Target, the DUF1541 domain-containing protein of Melissococcus plutonius: MGKLKVGDQVILKADHMPGMKGAKASIIAAKLSNVYQITYTPTNGDSQVTHHKWIIQEEIRKAPKENYLLPSGYEFTCLATHMPHMYLSKAIIENGRFDIAYQVVYEPVNGGGKLMQHKWFIDEEFDMPK

Starting antibody Fv, numbered sequentially along each chain: VH: EVQLQESGPSLVKPSQTLSLTCSVTGDSITSNYWSWIRKFPGNKLEYMGYIELDGGTFYHPSLKSRISITRDTSKNQHYLQLSSVTTEDTATYYCANLLRDYWGEGTLVTVSA VL: DIVLTQSPATLSVTPGDSVSLSCRASQSIDYSLHWYQQKSHESPRLLIKYADERVSGIPSRFSGSGSGTDFTLSINSVETEDFGMYFCQQALTRHRTFGGGTKLEIK

Backbone model:
């Protein structure tokens, strides 16, 4: 894996959104934090979403300390707005790691040239462009 | 390819300051966080601290009064300073990127009168 | 501080044997446990991260298991290149701590 700093170009390996996998992306933010995979219950009554990657420490309401990883099963109110109906949802930590979280702007594959922003990714979710 | 190389004196007298340089090639030091780890005689490893993307630092509590980690982004180098050394600080010192598992070769520093 | 206790301190085996190395934490660290290998005159090398995630390029004979306080590194059919030191490291806290190591040596 090469350099990963603001302004760098990458290819997305993740497929969380339509057209995301294989899309060209530019890194627009990088933040060292605790990053978490979560289960959350959308605020509109939809079924739970499991295995959502990634939420950062700063998006957990009333988190007790930033210098410790929160354990699996920790219940919290999510402050993230990454997905519809996520803000203020009840959520549970599945796992966590101390890592660099990246925000990107990308052009979805077959998206007609429209640019989208998405957060958060870790470096394992990127490939280098050819 | 990312490479890390430690440099500095191999012999330091007690009460002096141990100073080491980590030179990084193949990546910018502002794109990640960079750690110092040391290995004592007897194979005991100790995490010392890190410097991160914005220049913020974290130090192991047991070393906090004696340790300083700094950087020079124009030279793509970061530095370890450990003050008031004793013979207990004799160790092989590594700089590392723990997210990507890049390590320098390590440099033995002996603290001896 | 979180103390990691590795056992045994030394494990003497013949190539082809299968072995298990133990790491016990003084308090729960959930999955935040890494395994490193260090051969003589080399830098440490990450084998397993977060208890059971094998790092890319690490042979499949290495596997990790456990959570909470009890963790195991398994090596199925030890090869001559595997002899050396093995360290566990907790990554729950920013000032990570290492176990005392297990020396894997030829019988």
């Amino acid at each position: 894996m090469g350099k990963l700093k603001v302004g760098d170009q990458v290819i997305l390996k993740a497929d969380h959104m339509p057209g995301m996998k294989g899309a060209k992306a530019s890194i627009i933010a990088a933040k060292l934090s605790n990053v978490y995979q979560i289960t959350y219950t959308p605020t509109n009554g939809d079924s739970q979403v499991t295995h959502h990657k990634w939420i950062i420490q700063e998006e957990i309401r009333k988190a007790p300390k930033e210098n410790y990883l929160l354990p699996s099963g920790y219940e919290f109110t999510c402050l993230a707005t990454h997905m519809p109906h996520m803000y203020l949802s009840k959520a549970i930590i599945e796992n966590g790691r101390f890592d660099i979280a990246y925000q990107v702007v990308y052009e979805p594959v077959n998206g007609g040239g429209k640019l989208m922003q998405h957060k958060w990714f870790i470096d394992e979710e990127f490939d280098m462009p050819k | 390819e990312v490479q890390l190389q430690e440099s500095g004196p191999s012999l330091v007298k007690p009460s002096q300051t141990l100073s080491l340089t980590c030179s990084v090639t193949g990546d910018s030091i502002t794109s990640n966080y960079w750690s110092w780890i040391r290995k004592f005689p007897g194979n005991k490893l100790e995490y010392m601290g890190y410097i991160e993307l914005d220049g913020g630092t974290f130090y192991h509590p047991s070393l906090k009064s004696r340790i300083s980690i700094t950087r020079d982004t124009s030279k793509n180098q970061h530095y370890l300073q450990l003050s008031s050394v004793t013979t207990e600080d004799t160790a092989t010192y590594y700089c590392a990127n723990l997210l990507r598992d890049y390590w320098g070769e390590g440099t033995l520093v002996t603290v001896s009168a | 501080d979180i103390v990691l206790t590795q056992s045994p301190a030394t494990l003497s085996v013949t190539p082809g044997d299968s072995v298990s190395l133990s790491c016990r934490a003084s308090q729960s660290i959930d999955y935040s446990l890494h395994w490193y290998q260090q051969k003589s005159h080399e830098s440490p090398r990450l084998l397993i991260k977060y208890a059971d995630e094998r790092v890319s390029g690490i042979p499949s004979r290495f596997s990790g298991s456990g959570s909470g306080t009890d963790f195991t590194l398994s090596i199925n059919s030890v090869e001559t290149e595997d002899f050396g030191m093995y360290f566990c490291q907790q990554a729950l806290t920013r000032h990570r701590t290492f176990g005392g190591g297990t020396k894997l040596e030829i019988k």

All structures here are predicted, and the binding outcomes are computed from them rather than measured.

## Round 1

Heavy-chain Tyr102 grazes target Met1, and light-chain Thr93 brushes target Asn67 and Tyr68. What verdict would you give Y102L with T93V?

Prediction: Neutral; binding is about flat. Val93 rests against Tyr68 and Leu102 makes no lasting contact. The starting design remains the parent sequence.

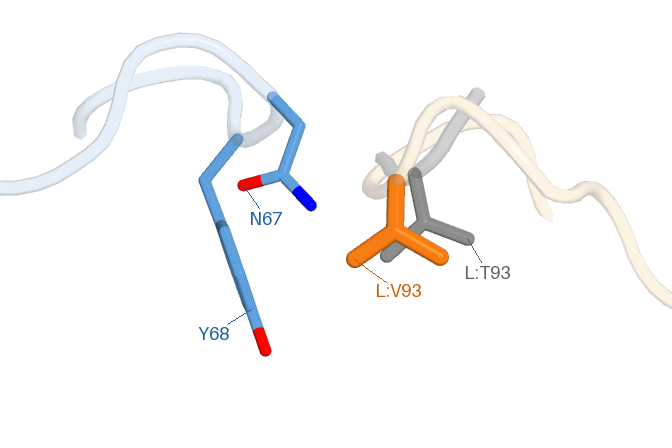
Light-chain T93V by target Asn67 and Tyr68, with old side chains gray, new ones orange and target residues blue. In every panel, a dashed line is a polar contact in that particular model; a bond that most other predictions lack is treated as absent in the text.

## Round 2

Heavy-chain Glu52 lies against target Leu32. Light-chain Arg94 hydrogen-bonds to target Asn34 and the Glu66 backbone, and leans on Asn67 and Phe98. Would E52F with R94I be a gain or a loss?

Prediction: A large loss, with no reliable pose. Isoleucine cannot make arginine's side-chain hydrogen bonds, which may be part of the cost.

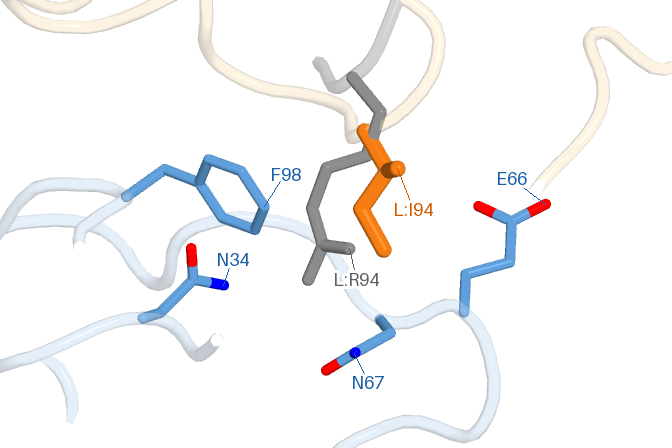
Light-chain R94I with target Asn34, Glu66, Asn67 and Phe98.

## Round 3

Heavy-chain Asn32 touches target Ile100, while light-chain Leu92 sits against target Leu69, their backbones hydrogen-bonded. Is complex formation favoured or disfavoured by N32W with L92V?

Prediction: Strongly disfavoured. The model cannot place the binder with confidence. Tryptophan may be too bulky, or valine too short to cover Leu69.

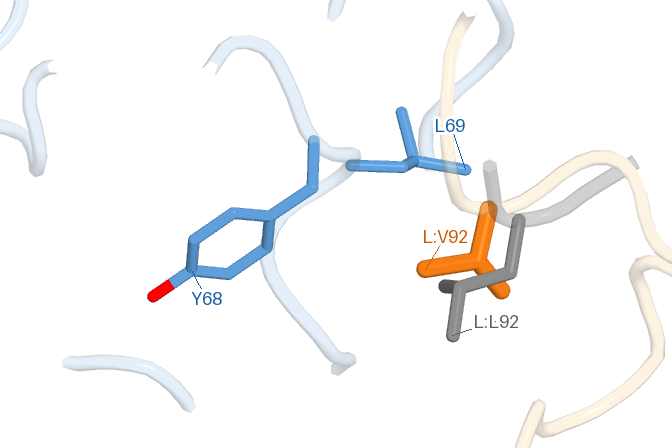
Light-chain L92V by target Tyr68 and Leu69.

## Round 4

In the heavy chain, Ser28 has no lasting contact and Leu99 nestles against target Asp99 and Ile100. How would you judge S28T with L99F?

Prediction: Unfavourable; binding falls sharply and the pose is uncertain. Position 99 is the likelier cause, since a rigid ring may not fit where leucine does.

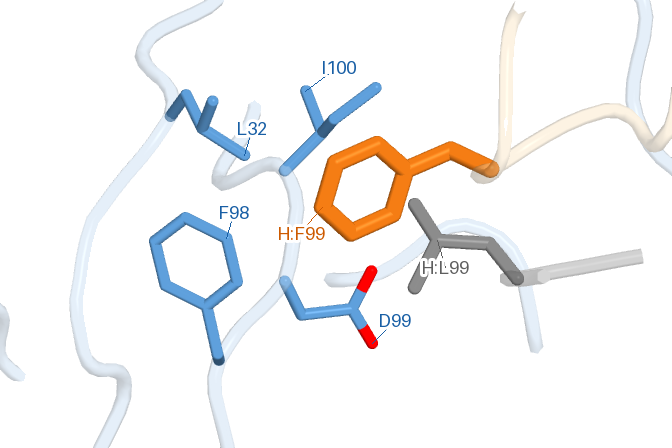
Heavy-chain L99F among target Leu32, Phe98, Asp99 and Ile100.

## Round 5

Heavy-chain Tyr50 covers target Leu32 and Phe98, and light-chain Arg94 bonds to target Asn34 and Glu66. Do Y50K and R94E bring a gain or a loss?

Prediction: A large loss, leaving no trustworthy complex. Lysine would bring charge to a hydrophobic patch and glutamate would approach the acidic Glu66, so either could be responsible.

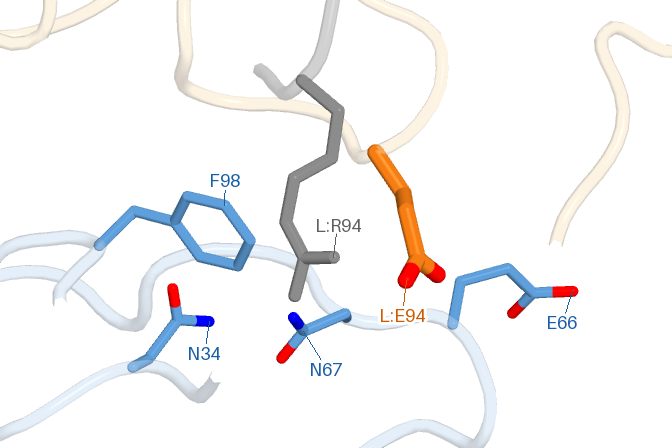
Light-chain R94E with target Asn34, Glu66, Asn67 and Phe98.

## Round 6

Light-chain Ala91 just reaches target Leu69, and Thr93 in the same CDR3 loop skims target Asn67 and Tyr68. Do A91F and T93M favour or disfavour the complex?

Prediction: They disfavour it strongly, and no dependable pose emerges. Both swaps add bulk, perhaps more than this loop can accommodate.

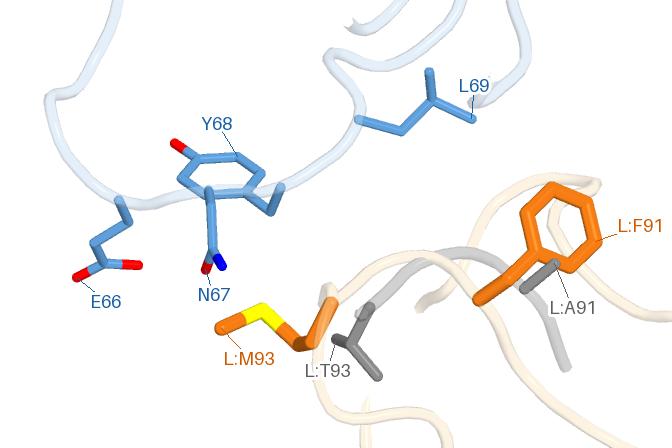
Light-chain A91F and T93M along target Glu66 to Leu69.

## Round 7

In heavy-chain CDR1, Ser31 rests on target Lys5 and Asn32 on target Ile100. What is your verdict on S31Y with N32I?

Prediction: Unfavourable; binding goes down. Ile32 touches target Leu32 as well as Ile100, but Tyr31 leaves Lys5. Heavy-chain Tyr50 loses target Leu32, and heavy-chain Leu53 loses target Ala30 and Ile100. New contacts with target Phe98 and Asp99 apparently do not compensate.

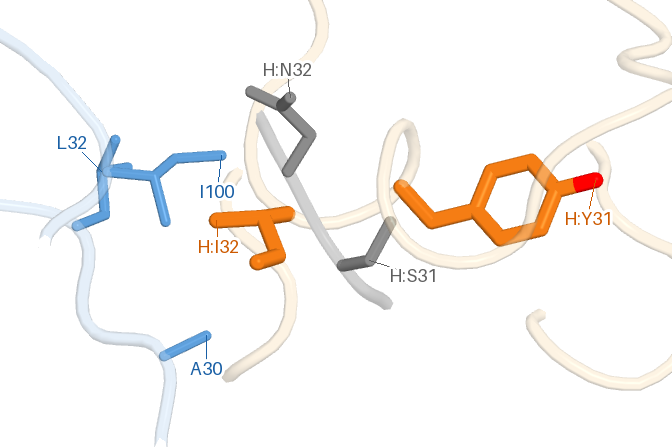
Heavy-chain S31Y and N32I by target Ala30, Leu32 and Ile100, with the old binder overlaid on the new pose.

## Round 8

Heavy-chain Asp27 and light-chain Ser32 make only glancing contact, with target Lys3 and Leu69 respectively. Would D27K with S32G be a gain or a loss?

Prediction: A large loss, with the pose unresolved. Such faint contacts explain little, though Lys27 might repel Lys3 and glycine might loosen its loop.

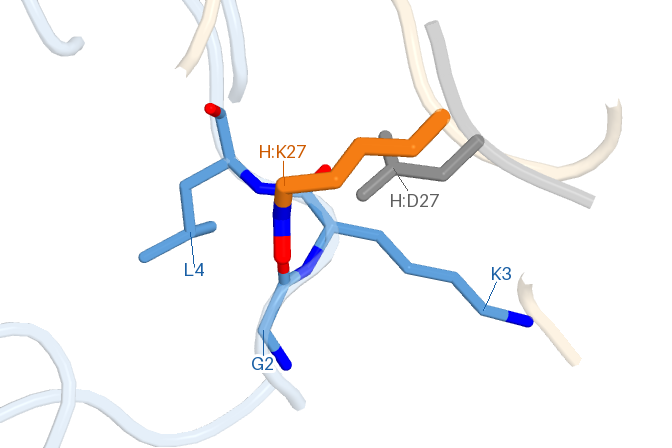
Heavy-chain D27K near target Gly2, Lys3 and Leu4.

## Round 9

Heavy-chain Ser31 meets target Lys5, and heavy-chain Tyr50 spans target Leu32 and Phe98. Is complex formation favoured or disfavoured by S31A with Y50H?

Prediction: Strongly disfavoured; no convincing arrangement is found. Histidine, smaller and more polar than tyrosine, may cover the hydrophobic pair poorly, though the lost serine hydroxyl could also matter.

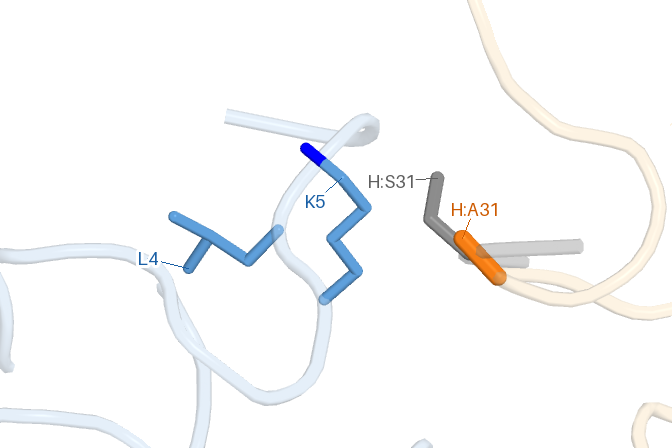
Heavy-chain S31A by target Leu4 and Lys5.

## Round 10

Heavy-chain Arg100 forms a salt bridge with target Asp123, and light-chain Thr93 brushes target Asn67 and Tyr68. What verdict would you give R100K with T93S?

Prediction: Favourable; binding goes up. Lys100 bridges both target Asp99 and Asp123, while light-chain Ser93 and Leu92 settle against Tyr68. Heavy-chain Leu99 loses target Asp99 and Ile100, but the added charge pairing and closer fit at Tyr68 may outweigh that. Both swaps enter the parent sequence.

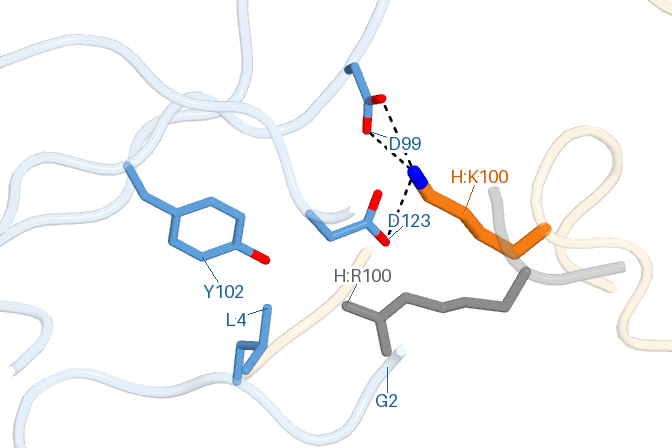
Heavy-chain R100K with target Gly2, Leu4, Asp99, Tyr102 and Asp123.

## Round 11

Heavy-chain Gly26 grazes target Lys3, and heavy-chain Tyr33 lies across target Leu32, Phe98 and Ile100. Is G26F with Y33R a gain or a loss?

Prediction: A large loss, without a credible pose. Burying arginine among three hydrophobic residues is probably costly, and replacing glycine may strain the loop.

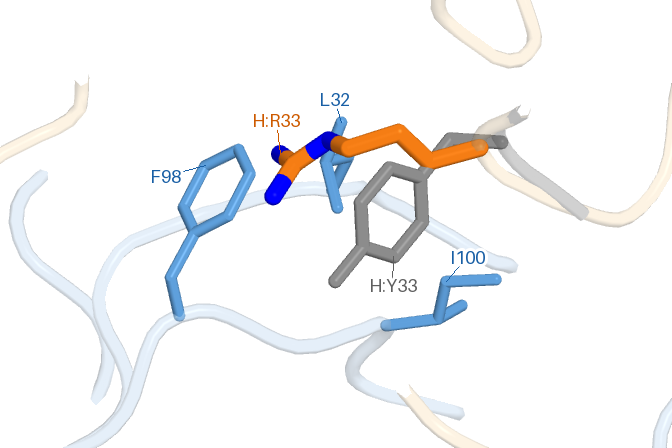
Heavy-chain Y33R by target Leu32, Phe98 and Ile100, with the variant overlaid on the earlier pose.

## Round 12

Light-chain Tyr31 skims target Ser72. Light-chain Leu92 contacts target Tyr68 and Leu69, pairing backbones with the latter. Do Y31N and L92Y favour or disfavour the complex?

Prediction: They favour it. Tyr92 keeps those contacts and adds a hydrogen bond to the Leu69 backbone, while light-chain Ile2 now reaches Tyr68. Asn31 makes no lasting contact, so the likelier contributor is a ring that both packs and bonds. The parent sequence takes both swaps.

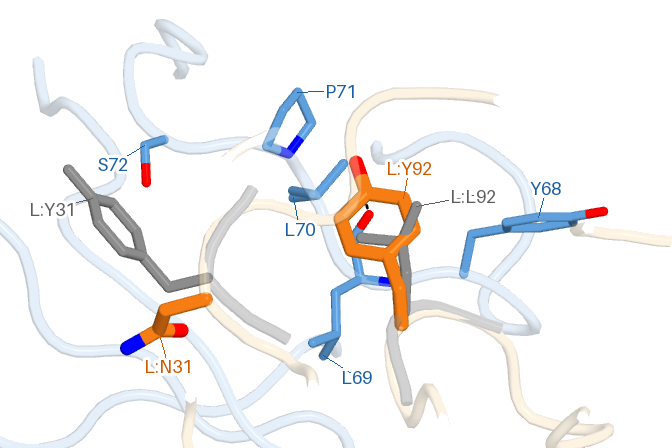
Light-chain L92Y and Y31N along target Tyr68 to Ser72.

## Round 13

In the light chain, Tyr50 leans on target Arg97 and Arg96 just reaches target Phe98. How would you judge Y50Q with R96F?

Prediction: Neutral; binding hardly moves. Gln50 keeps Arg97 and bonds to the target Gly96 backbone, and Phe96 packs against Phe98. Possibly offsetting this, light-chain Lys49 sits near the like-charged Arg97 and light-chain Ile2 leaves target Tyr68. Neither swap is kept.

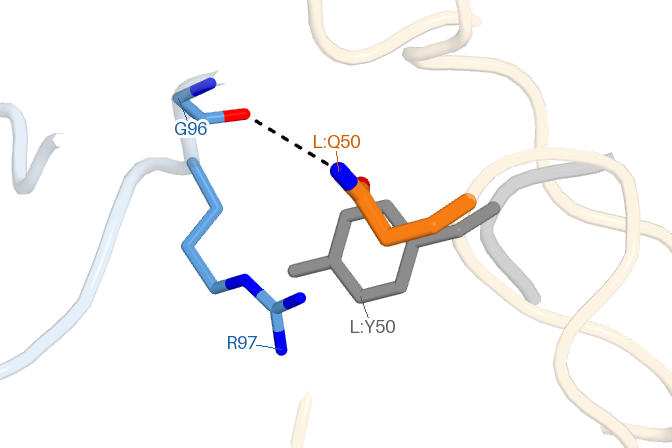
Light-chain Y50Q by target Gly96 and Arg97.

## Round 14

Heavy-chain Tyr33 covers target Leu32, Phe98 and Ile100, while light-chain Arg96 grazes Phe98. Would Y33K with R96M be a gain or a loss?

Prediction: A large loss. Lys33 retains Leu32 and Phe98 but not Ile100, Met96 has no stable contact, and light-chain Arg94 loses its bond to target Asn34. As in round 11, positive charge on this hydrophobic patch is a plausible cause.

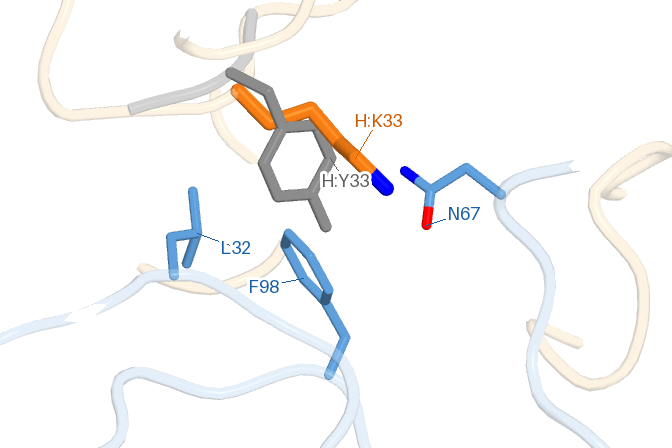
Heavy-chain Y33K by target Leu32, Asn67 and Phe98, with the old binder overlaid on the new pose.

## Round 15

Heavy-chain Tyr50 rests on target Leu32 and Phe98, and light-chain Arg96 brushes Phe98. Is complex formation favoured or disfavoured by Y50W with R96K?

Prediction: Disfavoured. Trp50 holds only Phe98, Lys96 remains marginal, and heavy-chain Ser31 slips off target Lys5. Taken with the lysine and histidine variants, this suggests tyrosine has the shape to span the hydrophobic pair.

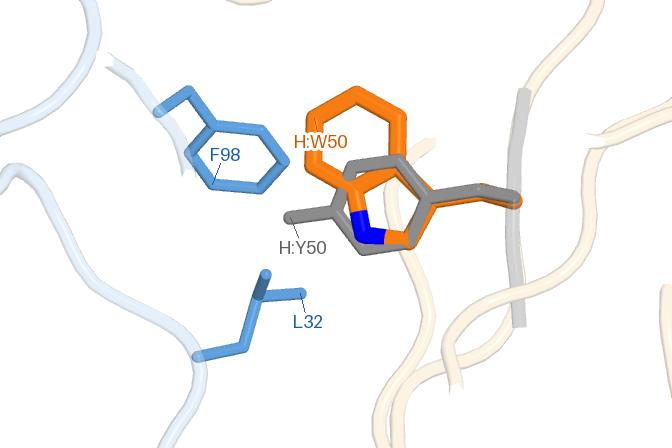
Heavy-chain Y50W by target Leu32 and Phe98.

## Round 16

Heavy-chain Glu52 touches target Leu32, and light-chain Ser93 touches target Tyr68. What is your verdict on E52H with S93N?

Prediction: Unfavourable; binding drops steeply. Both new residues keep their partners, and heavy-chain Leu53 gains Leu32. However, heavy-chain Ser31, Tyr33 and Tyr50 lose target Lys5, Ile100 and Leu32 respectively. A ring at 52 or extra bulk at 93 may shift the fit.

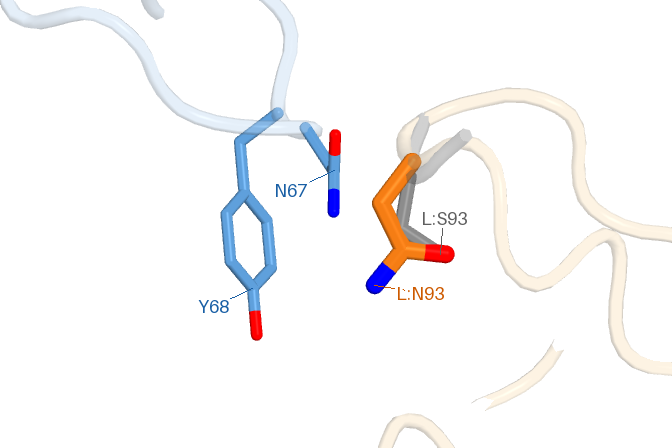
Light-chain S93N by target Asn67 and Tyr68.

## Round 17

Heavy-chain Tyr33 sits on target Leu32, Phe98 and Ile100, and light-chain His95 skims target Tyr68. Do Y33L and H95L bring a gain or a loss?

Prediction: A gain. Leu33 touches only Leu32 and Leu95 has no lasting contact, but heavy-chain Leu99 regains target Asp99 and Ile100. A smaller, uncharged side chain at 33 may let its neighbours settle closer. Both swaps join the parent sequence.

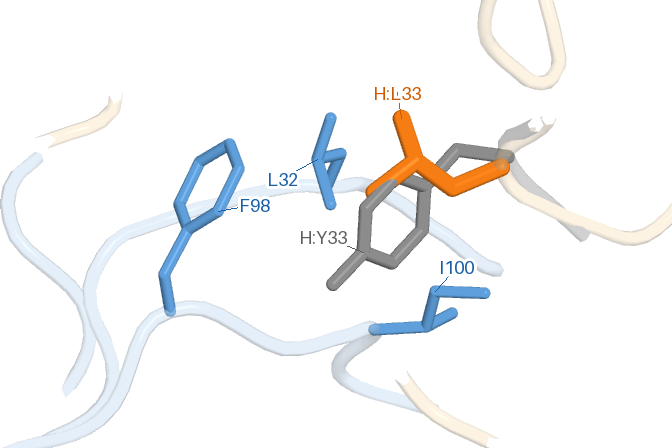
Heavy-chain Y33L by target Leu32, Phe98 and Ile100.

## What the target wants

The best design carries heavy-chain Y33L and R100K with light-chain Y31N, L92Y, T93S and H95L. Its modelled interface is confident, and its predicted binding is far better than the starting design's.

Final sequence: VH: EVQLQESGPSLVKPSQTLSLTCSVTGDSITSNLWSWIRKFPGNKLEYMGYIELDGGTFYHPSLKSRISITRDTSKNQHYLQLSSVTTEDTATYYCANLLKDYWGEGTLVTVSA VL: DIVLTQSPATLSVTPGDSVSLSCRASQSIDNSLHWYQQKSHESPRLLIKYADERVSGIPSRFSGSGSGTDFTLSINSVETEDFGMYFCQQAYSRLRTFGGGTKLEIK

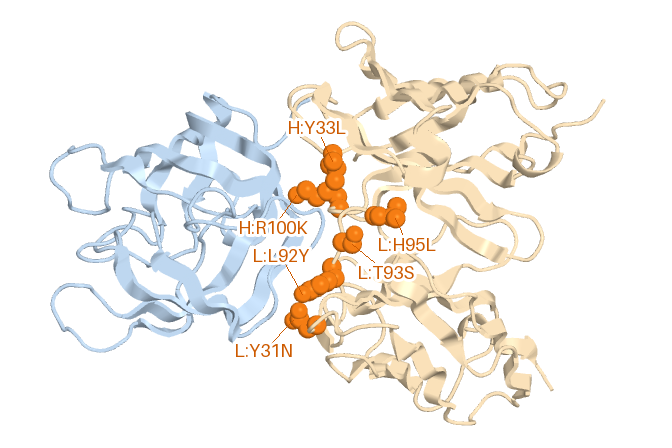
The final complex, with the target pale blue, the binder pale orange and changed side chains as orange spheres.

Every swap came paired, so individual roles are inferred. Over target Ala30, Leu32, Phe98 and Ile100, the predictions favour closely fitted hydrophobic side chains: heavy-chain Leu33, Tyr50, Leu53 and Leu99, with Glu52 retained alongside and Ser31 against target Lys5. They favour lysines at heavy-chain 100 and light-chain 49, facing target Asp123 and Glu124.

Along the target loop from Asn67 to Ser72, they favour light-chain Tyr92 for packing and hydrogen bonding, a small serine at 93, the long Arg94 reaching Asn67 and Phe98, and Asp30 bonding to the Ser72 backbone.

They argue against positive charge at heavy-chain 33 or 50, rings at heavy-chain 52 or 99, larger residues at heavy-chain 32 or light-chain 91, methionine or asparagine at light-chain 93, and replacing light-chain Arg94.